# Side-chain swaps in an antibody against a BON domain-containing protein

This site posed a problem of mixed chemistry. On the target, a Bacteroidota BON domain-containing protein, a largely helical surface set oily side chains among acids, bases and amides. An antibody Fv had to cover the oily groups while leaving the polar ones suitable partners. All structures and binding outcomes here were computed, not measured.

Target: MKGKIKIKVLEHLDKKWMNCFEGMEISYEGNNTILSGDIKDEAHLHGILNQIRDLNLKIISLNPSEK

Starting antibody: VH: EVHLQQSGPELVKPGASVKMSCKTSGYTFDDAQMHWMKQSHGKSLEWIGGIVPAFGRTTYNQKFKVRATLTVGRSSSTAYMDLRSLTSEDSAVYYCVRYRYIGGKFSSVWGAGTTVTVSS VL: DIVLTQSPGSLTVSLGQRATISCRASESLTDYGDNLLHWYQQKPGQSPKLLIYRASNLEFGIPARFNGSGSGTDFALTINPVEADDVATYFCQQLLTQPKTFGGGTKLEIK

Here is the predicted structure of the unmutated complex.
């Protein structure tokens, strides 16, 4: 997967965590965190997802972003 | 070069606690996760837990959560594991392991291990 | 917990031959098109060393004679040709769910 995506995770992460997720910015939807950014290739995406898993965070959804 | 220097062997009695250390060099300590693994003699590996040094966030295997505490000294680039209420089943080699994701590539670097012997 | 079953428990091969080690997971390790399984080598008296990450990707500095394959619940590590330096125990590890779990290991020996 390549291009702009949003990853919704179950937990409110402090914005200081933004630098742990290569190329992603943090925003919120209720108590949940939205990681948004441009995915350069599949390896980039998997690195972000694996970082999320290692923090014991639950991925709610992964969706392409609209312009 | 990345190096993980683990503390020396421990010989302890049942019921004791140990606090082992993992001093790091050759990378930015805050930029990677530190994990701890247990290997009993002649057996496979068990994951104990992990810590992100920059934020102090921990995750634990529930099997160990009551008895294990992971901490860091960021100024000394050192990770610690405190393991309490030891029994003979805790006799093992304990490894610190640095996990890192760069451009999607996973990397792990292992210390040489700390041998803990719990004498009955 | 996800259980990883390695087979065989031990394996004896001749120099220059192919060795194949299996790792089977109790649940699929495929998630968002990624296979969350790693392979490690542990030589006698040493700590484990990463060989292959995410099922099929060779770690830097690992010879191309090591190959990882598989998806879902079935994974394999192939060593071809086997060299004397490959005497070790090999472990698979899954990172899909916590607790992170390991297979029981496969001891490789040269006859």
């Amino acid at each position: 997967m390549k291009g702009k995506i949003k990853i919704k995770v179950l937990e409110h992460l402090d914005k200081k965590w933004m630098n742990c997720f290569e190329g992603m910015e943090i925003s919120y939807e209720g108590n949940n965190t939205i990681l948004s950014g441009d995915i350069k290739d599949e390896a980039h995406l998997h690195g972000i997802l694996n970082q999320i898993r290692d923090l014991n965070l639950k991925i709610i959804s992964l969706n392409p972003s609209e312009k | 070069e990345v190096h993980l220097q683990q503390s020396g062997p421990e010989l302890v009695k049942p019921g004791a606690s140990v606090k082992m250390s993992c001093k790091t060099s050759g990378y930015t300590f805050d930029d990677a996760q530190m994990h701890w693994m247990k290997q009993s003699h002649g057996k496979s590996l068990e994951w104990i837990g992990g810590i992100v040094p920059a934020f102090g966030r921990t995750t634990y295997n529930q099997k160990f959560k009551v008895r294990a505490t992971l901490t860091v000294g960021r100024s000394s680039s050192t990770a610690y594991m405190d393991l309490r209420s030891l029994t003979s089943e805790d006799s093992a080699v304990y490894y610190c392991v640095r996990y890192r994701y760069i451009g999607g590539k996973f990397s792990s670097v292992w210390g040489a291990g700390t041998t803990v012997t719990v004498s009955s | 917990d996800i259980v990883l079953t390695q087979s065989p428990g031990s394996l004896t091969v001749s120099l220059g031959q192919r060795a194949t080690i299996s790792c089977r997971a109790s649940e699929s390790l495929t998630d968002y098109g990624d296979n969350l399984l790693h392979w490690y080598q542990q030589k006698p008296g040493q700590s484990p060393k990463l060989l292959i990450y995410r099922a099929s990707n060779l770690e830097f500095g690992i010879p191309a004679r090591f190959n990882g394959s598989g998806s879902g619940t079935d994974f394999a590590l192939t060593i071809n040709p086997v060299e004397a330096d490959d005497v070790a125990t090999y472990f698979c590890q899954q990172l899909l769910t916590q607790p992170k779990t390991f297979g029981g290991g496969t001891k490789l020996e040269i006859k």

Residues are numbered sequentially along each chain. Each trial began from the running best, initially the starting antibody.

## Trial 1: heavy-chain tyrosine 101 to glutamate, light-chain leucine 36 to phenylalanine

Heavy-chain Tyr101, in CDR-H3, lay against target Asn50, Gln51 and Asp54, hydrogen-bonding to the last. Light-chain Leu36, in CDR-L1, touched target Arg53. With both swaps applied, predicted binding fell sharply.

The model could not place the complex reliably. Glutamate may have been repelled by target Asp54, but neither swap could be blamed alone.

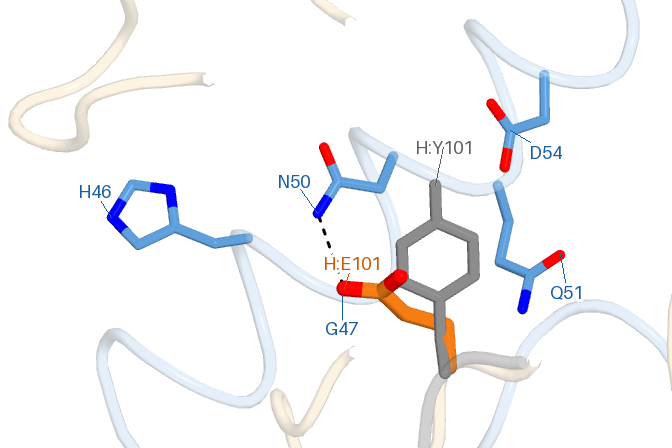
Heavy-chain tyrosine 101 to glutamate near target Asn50, Gln51 and Asp54, with the old side chain gray, the new one orange and target residues blue. In every panel, a dashed line is a polar contact in that particular model; the text goes by what most predictions agree on, which may be fewer bonds.

## Trial 2: heavy-chain phenylalanine 55 to arginine, tyrosine 101 to phenylalanine

Heavy-chain Phe55, in CDR-H2, covered target Lys16, Trp17 and Cys20, while Tyr101 offered its hydroxyl to target Asp54. This variant was predicted to be a far weaker binder than the running best.

Its docking was uncertain. Putting a positive charge near target Lys16 and removing the hydroxyl were both plausible costs.

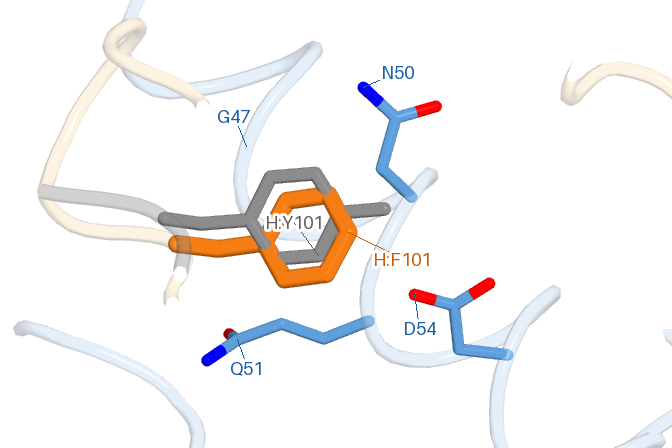
Heavy-chain tyrosine 101 to phenylalanine near target Asn50, Gln51 and Asp54.

## Trial 3: heavy-chain tyrosine 101 to arginine

This time the tyrosine facing target Asn50, Gln51 and Asp54 was swapped alone. The predicted result was a loss of binding.

Arg101 touched target Gln51, with a backbone hydrogen bond, but formed no salt bridge to Asp54. The antibody shifted: heavy-chain Asp31 paired with target Lys16, while heavy-chain Phe55 left Lys16 and Cys20. Tyrosine's shape and hydroxyl probably suited this spot better than a flexible, charged chain.

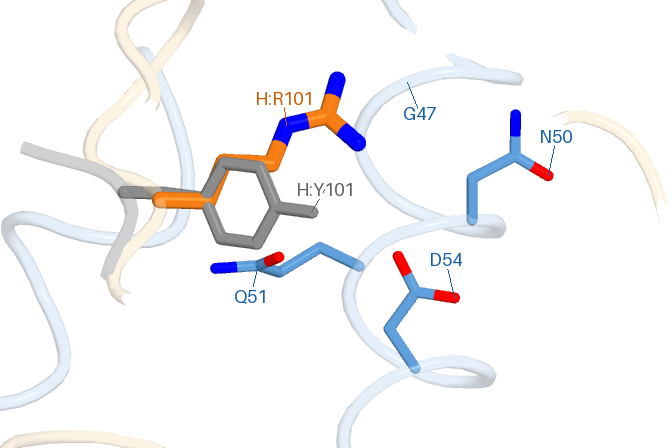
Heavy-chain tyrosine 101 to arginine near target Gln51 and Asp54, with the old binder laid onto the new pose.

## Trial 4: light-chain glycine 33 to isoleucine

Light-chain Gly33, in CDR-L1, grazed target His46. With isoleucine there, computed binding was reduced.

No dependable binding geometry emerged. A branched side chain may have crowded the target helix or disfavored a loop shape that glycine allowed.

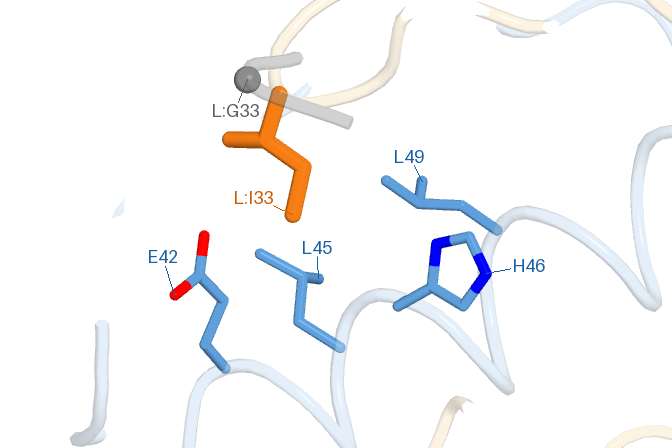
Light-chain glycine 33 to isoleucine near target Leu45, His46 and Leu49.

## Trial 5: heavy-chain glycine 104 to alanine

Heavy-chain Gly104, in CDR-H3, brushed target Glu22, Ala43 and Gly47. The alanine variant was modelled as the weaker binder.

Ala104 settled against target Ala43 and formed a backbone-to-backbone hydrogen bond with it. These added contacts did not explain the loss.

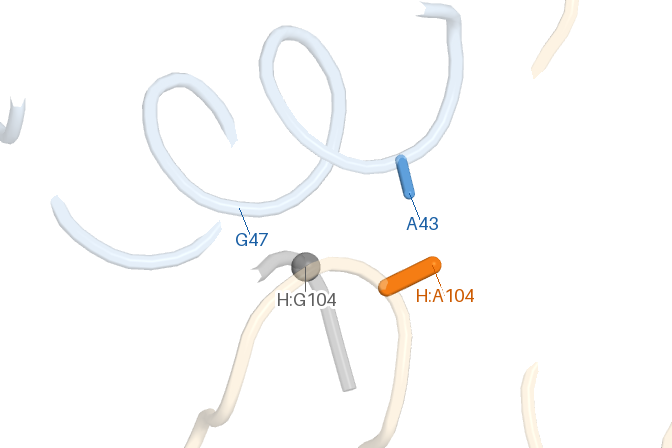
Heavy-chain glycine 104 to alanine near target Ala43 and Gly47.

## Trial 6: heavy-chain valine 52 to phenylalanine

Heavy-chain Val52, in CDR-H2, touched target Trp17. Taking on phenylalanine brought a predicted improvement in binding, and the variant became the running best.

Phe52 kept that contact and also reached target Asp54 and Leu55. The larger ring probably covered oily surface beyond valine's reach.

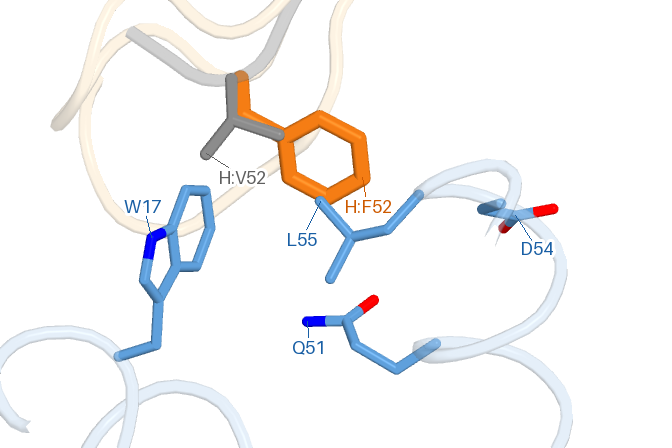
Heavy-chain valine 52 to phenylalanine near target Trp17, Asp54 and Leu55.

## Trial 7: light-chain tyrosine 32 to leucine

Light-chain Tyr32, in CDR-L1, rested on target Leu49, Ile59 and Leu62. With leucine in its place, predicted binding was roughly maintained, and the running best kept tyrosine.

Leu32 retained only target Leu49. Hydrophobic contact there may have been enough, with the ring's longer reach adding little.

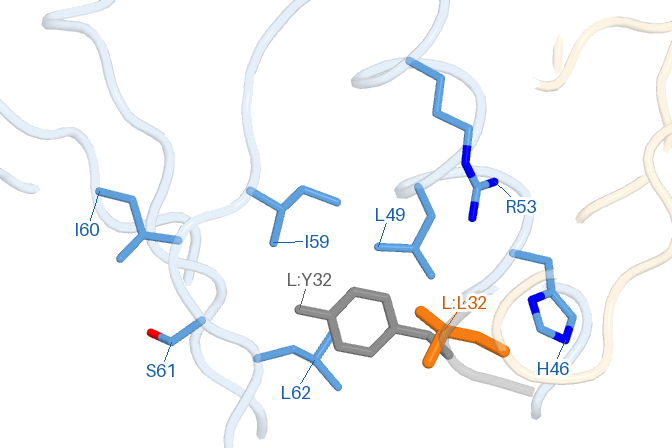
Light-chain tyrosine 32 to leucine near target Leu49, Ile59 and Leu62.

## Trial 8: light-chain arginine 54 to tyrosine

Light-chain Arg54, in CDR-L2, lay against target His46. The tyrosine variant was expected to bind more weakly than the running best.

Tyr54 instead touched target Asn50 and hydrogen-bonded to it. That bond apparently did not make up for losing the histidine contact or the positive charge.

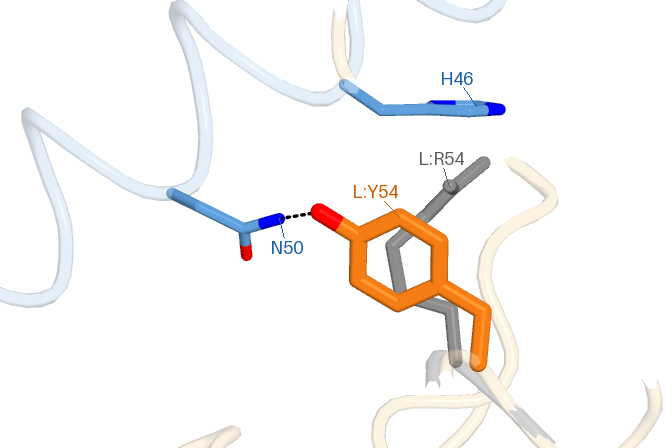
Light-chain arginine 54 to tyrosine near target His46 and Asn50.

## Trial 9: heavy-chain phenylalanine 55 to proline

Heavy-chain Phe55 spanned target Lys16, Trp17 and Cys20. Proline gave a computed gain in binding and was carried forward.

Pro55 held target Trp17 and Cys20 but not Lys16, and heavy-chain Arg57 gained a hydrogen bond to the backbone of target Asn56. Meanwhile, heavy-chain Phe52 left target Trp17, and heavy-chain Tyr101 lay less closely on target Asp54. Proline restricts the backbone, so it may have steadied CDR-H2 while still offering a nonpolar ring.

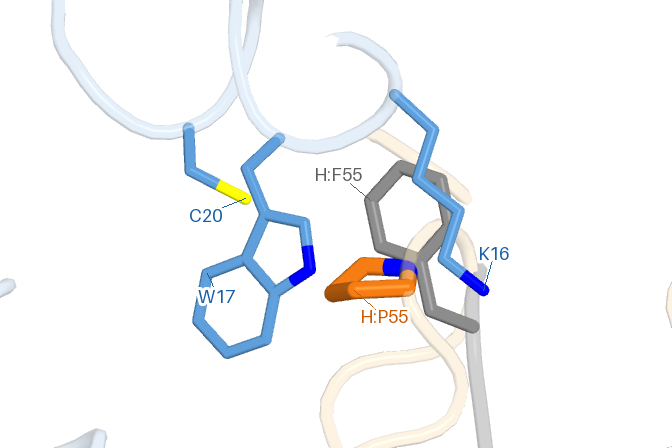
Heavy-chain phenylalanine 55 to proline near target Lys16, Trp17 and Cys20.

## Trial 10: heavy-chain phenylalanine 52 to asparagine, tyrosine 101 to aspartate

Heavy-chain Phe52 now covered target Asp54 and Leu55, while Tyr101 touched target Gly47, Asn50 and Gln51 and hydrogen-bonded to Asp54. With both swaps applied, modelled binding was greatly reduced.

The antibody's placement became unreliable. Losing both rings and bringing an acid near target Asp54 could each have contributed.

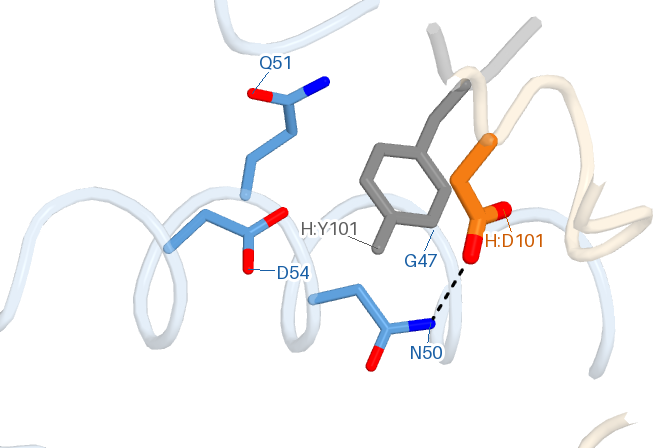
Heavy-chain tyrosine 101 to aspartate near target Gly47, Asn50, Gln51 and Asp54.

## Trial 11: heavy-chain glycine 104 to asparagine

Heavy-chain Gly104 skimmed target Glu22, Ala43, His44 and Gly47. The asparagine variant was predicted to be neither clearly stronger nor weaker, so glycine stayed.

Like alanine, Asn104 met target Ala43 and bonded to its backbone. However, heavy-chain Gly103 and Arg57 lost their hydrogen bonds to target Glu22 and Asn56, respectively. Gains and losses may have cancelled. Since the larger asparagine was tolerated, albeit in a newer design, size alone seemed a poor explanation for alanine's result.

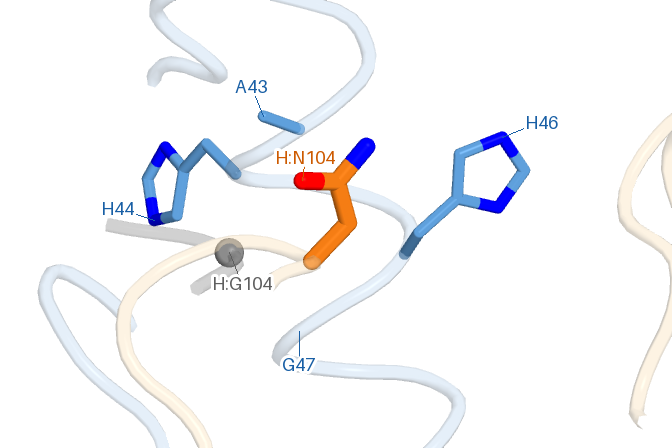
Heavy-chain glycine 104 to asparagine near target Ala43, His44 and Gly47.

## Trial 12: heavy-chain alanine 54 to glutamate

Heavy-chain Ala54, in CDR-H2, had no lasting contact with the target. Glutamate there brought a predicted loss of binding.

Glu54 found no steady partner either. Neighboring Pro55 traded target Cys20 for Lys16, and heavy-chain Arg57 lost its bond to target Asn56, suggesting that the swap acted indirectly by disturbing the loop.

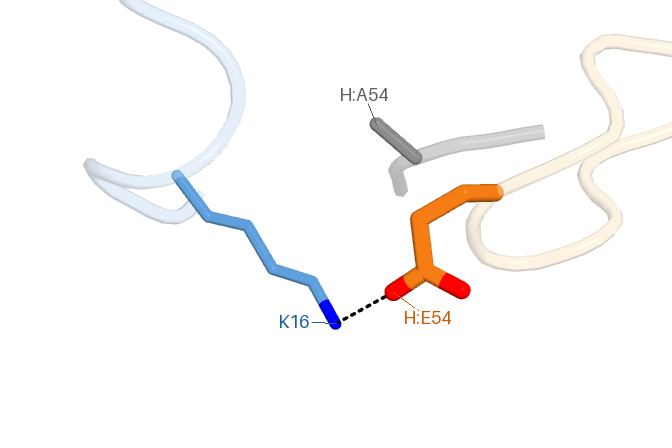
Heavy-chain alanine 54 to glutamate near target Lys16.

## Trial 13: light-chain aspartate 34 to tyrosine

Light-chain Asp34, in CDR-L1, touched target His46 and by now hydrogen-bonded to Asn50. With tyrosine substituted, expected binding declined.

Tyr34 kept the histidine contact but not the hydrogen bond. Light-chain Leu96 gained a backbone bond to target Arg53, but light-chain Asp31, Tyr32 and Arg54 eased away from target Arg53, Leu62 and His46, respectively. The bulky ring probably unsettled its neighbors.

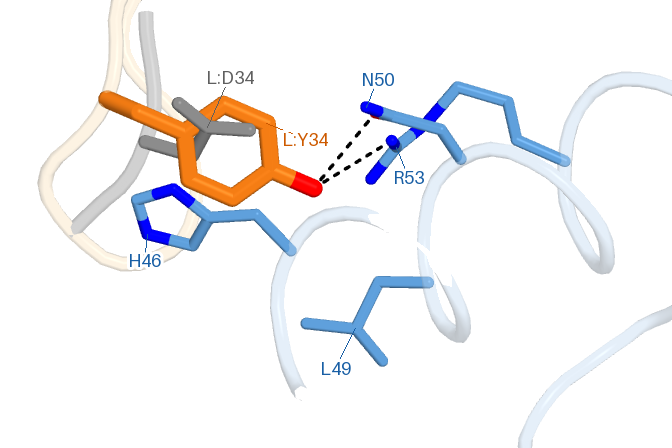
Light-chain aspartate 34 to tyrosine near target His46, Asn50 and Arg53.

## Trial 14: heavy-chain tyrosine 99 to arginine, isoleucine 102 to tyrosine

In CDR-H3, heavy-chain Tyr99 only grazed target Asp54, and Ile102 only grazed target Glu22. This variant was predicted to be the stronger binder and became the running best.

Arg99 formed a salt bridge with target Asp54, and Tyr102 lay against target Glu22. Charge pairing and broader contact could both have helped, but neither swap was tested alone.

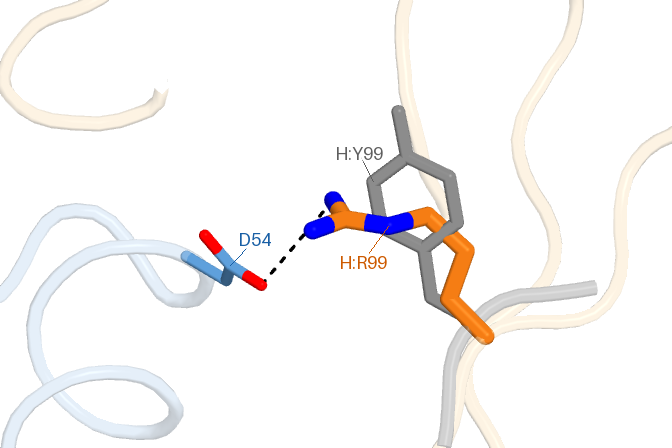
Heavy-chain tyrosine 99 to arginine near target Asp54.

## Trial 15: light-chain leucine 95 to alanine

Light-chain Leu95, in CDR-L3, made glancing contact with target Arg53. Alanine produced essentially no change in predicted binding and was not kept.

Ala95 brushed target Arg53 and Asp54, while neighboring Leu96 came to rest on Arg53. Leucine 95 had probably contributed little.

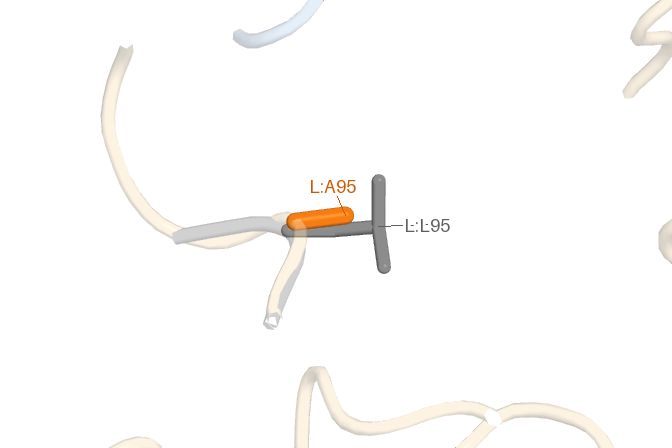
Light-chain leucine 95 to alanine, with no target residue close enough to be drawn.

## The resulting design

The best design came from trial 14 and carried the heavy-chain swaps valine 52 to phenylalanine, phenylalanine 55 to proline, tyrosine 99 to arginine and isoleucine 102 to tyrosine. It was predicted to bind far better than the starting antibody, with a confidently modelled interface.

Final antibody: VH: EVHLQQSGPELVKPGASVKMSCKTSGYTFDDAQMHWMKQSHGKSLEWIGGIFPAPGRTTYNQKFKVRATLTVGRSSSTAYMDLRSLTSEDSAVYYCVRRRYYGGKFSSVWGAGTTVTVSS VL: DIVLTQSPGSLTVSLGQRATISCRASESLTDYGDNLLHWYQQKPGQSPKLLIYRASNLEFGIPARFNGSGSGTDFALTINPVEADDVATYFCQQLLTQPKTFGGGTKLEIK

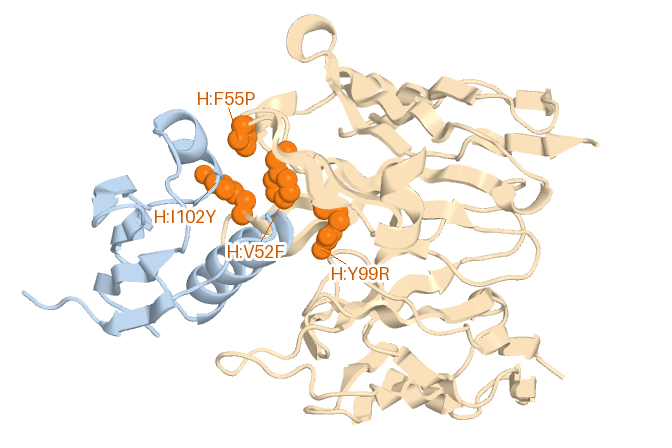
The final complex, with the target pale blue, the antibody pale orange and the changed side chains as orange spheres.

## What the predictions favored

The predictions favored nonpolar cover for the target's oily patches: heavy-chain Phe52 on Leu55, heavy-chain Pro55 on Trp17 and Cys20, and light-chain tyrosine or leucine 32 on Leu49.

The favored design also paired the target's charges. Target Asp54 formed salt bridges with heavy-chain Arg99 and light-chain Lys100, and a hydrogen bond with heavy-chain Gln33. Target Glu11 paired with heavy-chain Arg57, and target Arg53 with light-chain Asp31. Target Glu22 met heavy-chain Tyr102 and the backbone of Gly103.

Along the target helix, the predictions preferred light-chain Asp34 and Arg54 beside His46, and heavy-chain Tyr101 against Gly47 and Asn50. That tyrosine no longer bonded to target Asp54 in the final design, but every variant lacking it had fared worse, although only arginine was tried alone.

The swaps to avoid, by these predictions, were charged residues at heavy-chain 101, glutamate at heavy-chain 54, alanine at heavy-chain 104, and bulky replacements at light-chain 33, 34 or 54. A new hydrogen bond did not by itself signal better predicted binding; what happened to the surrounding contacts also seemed to matter.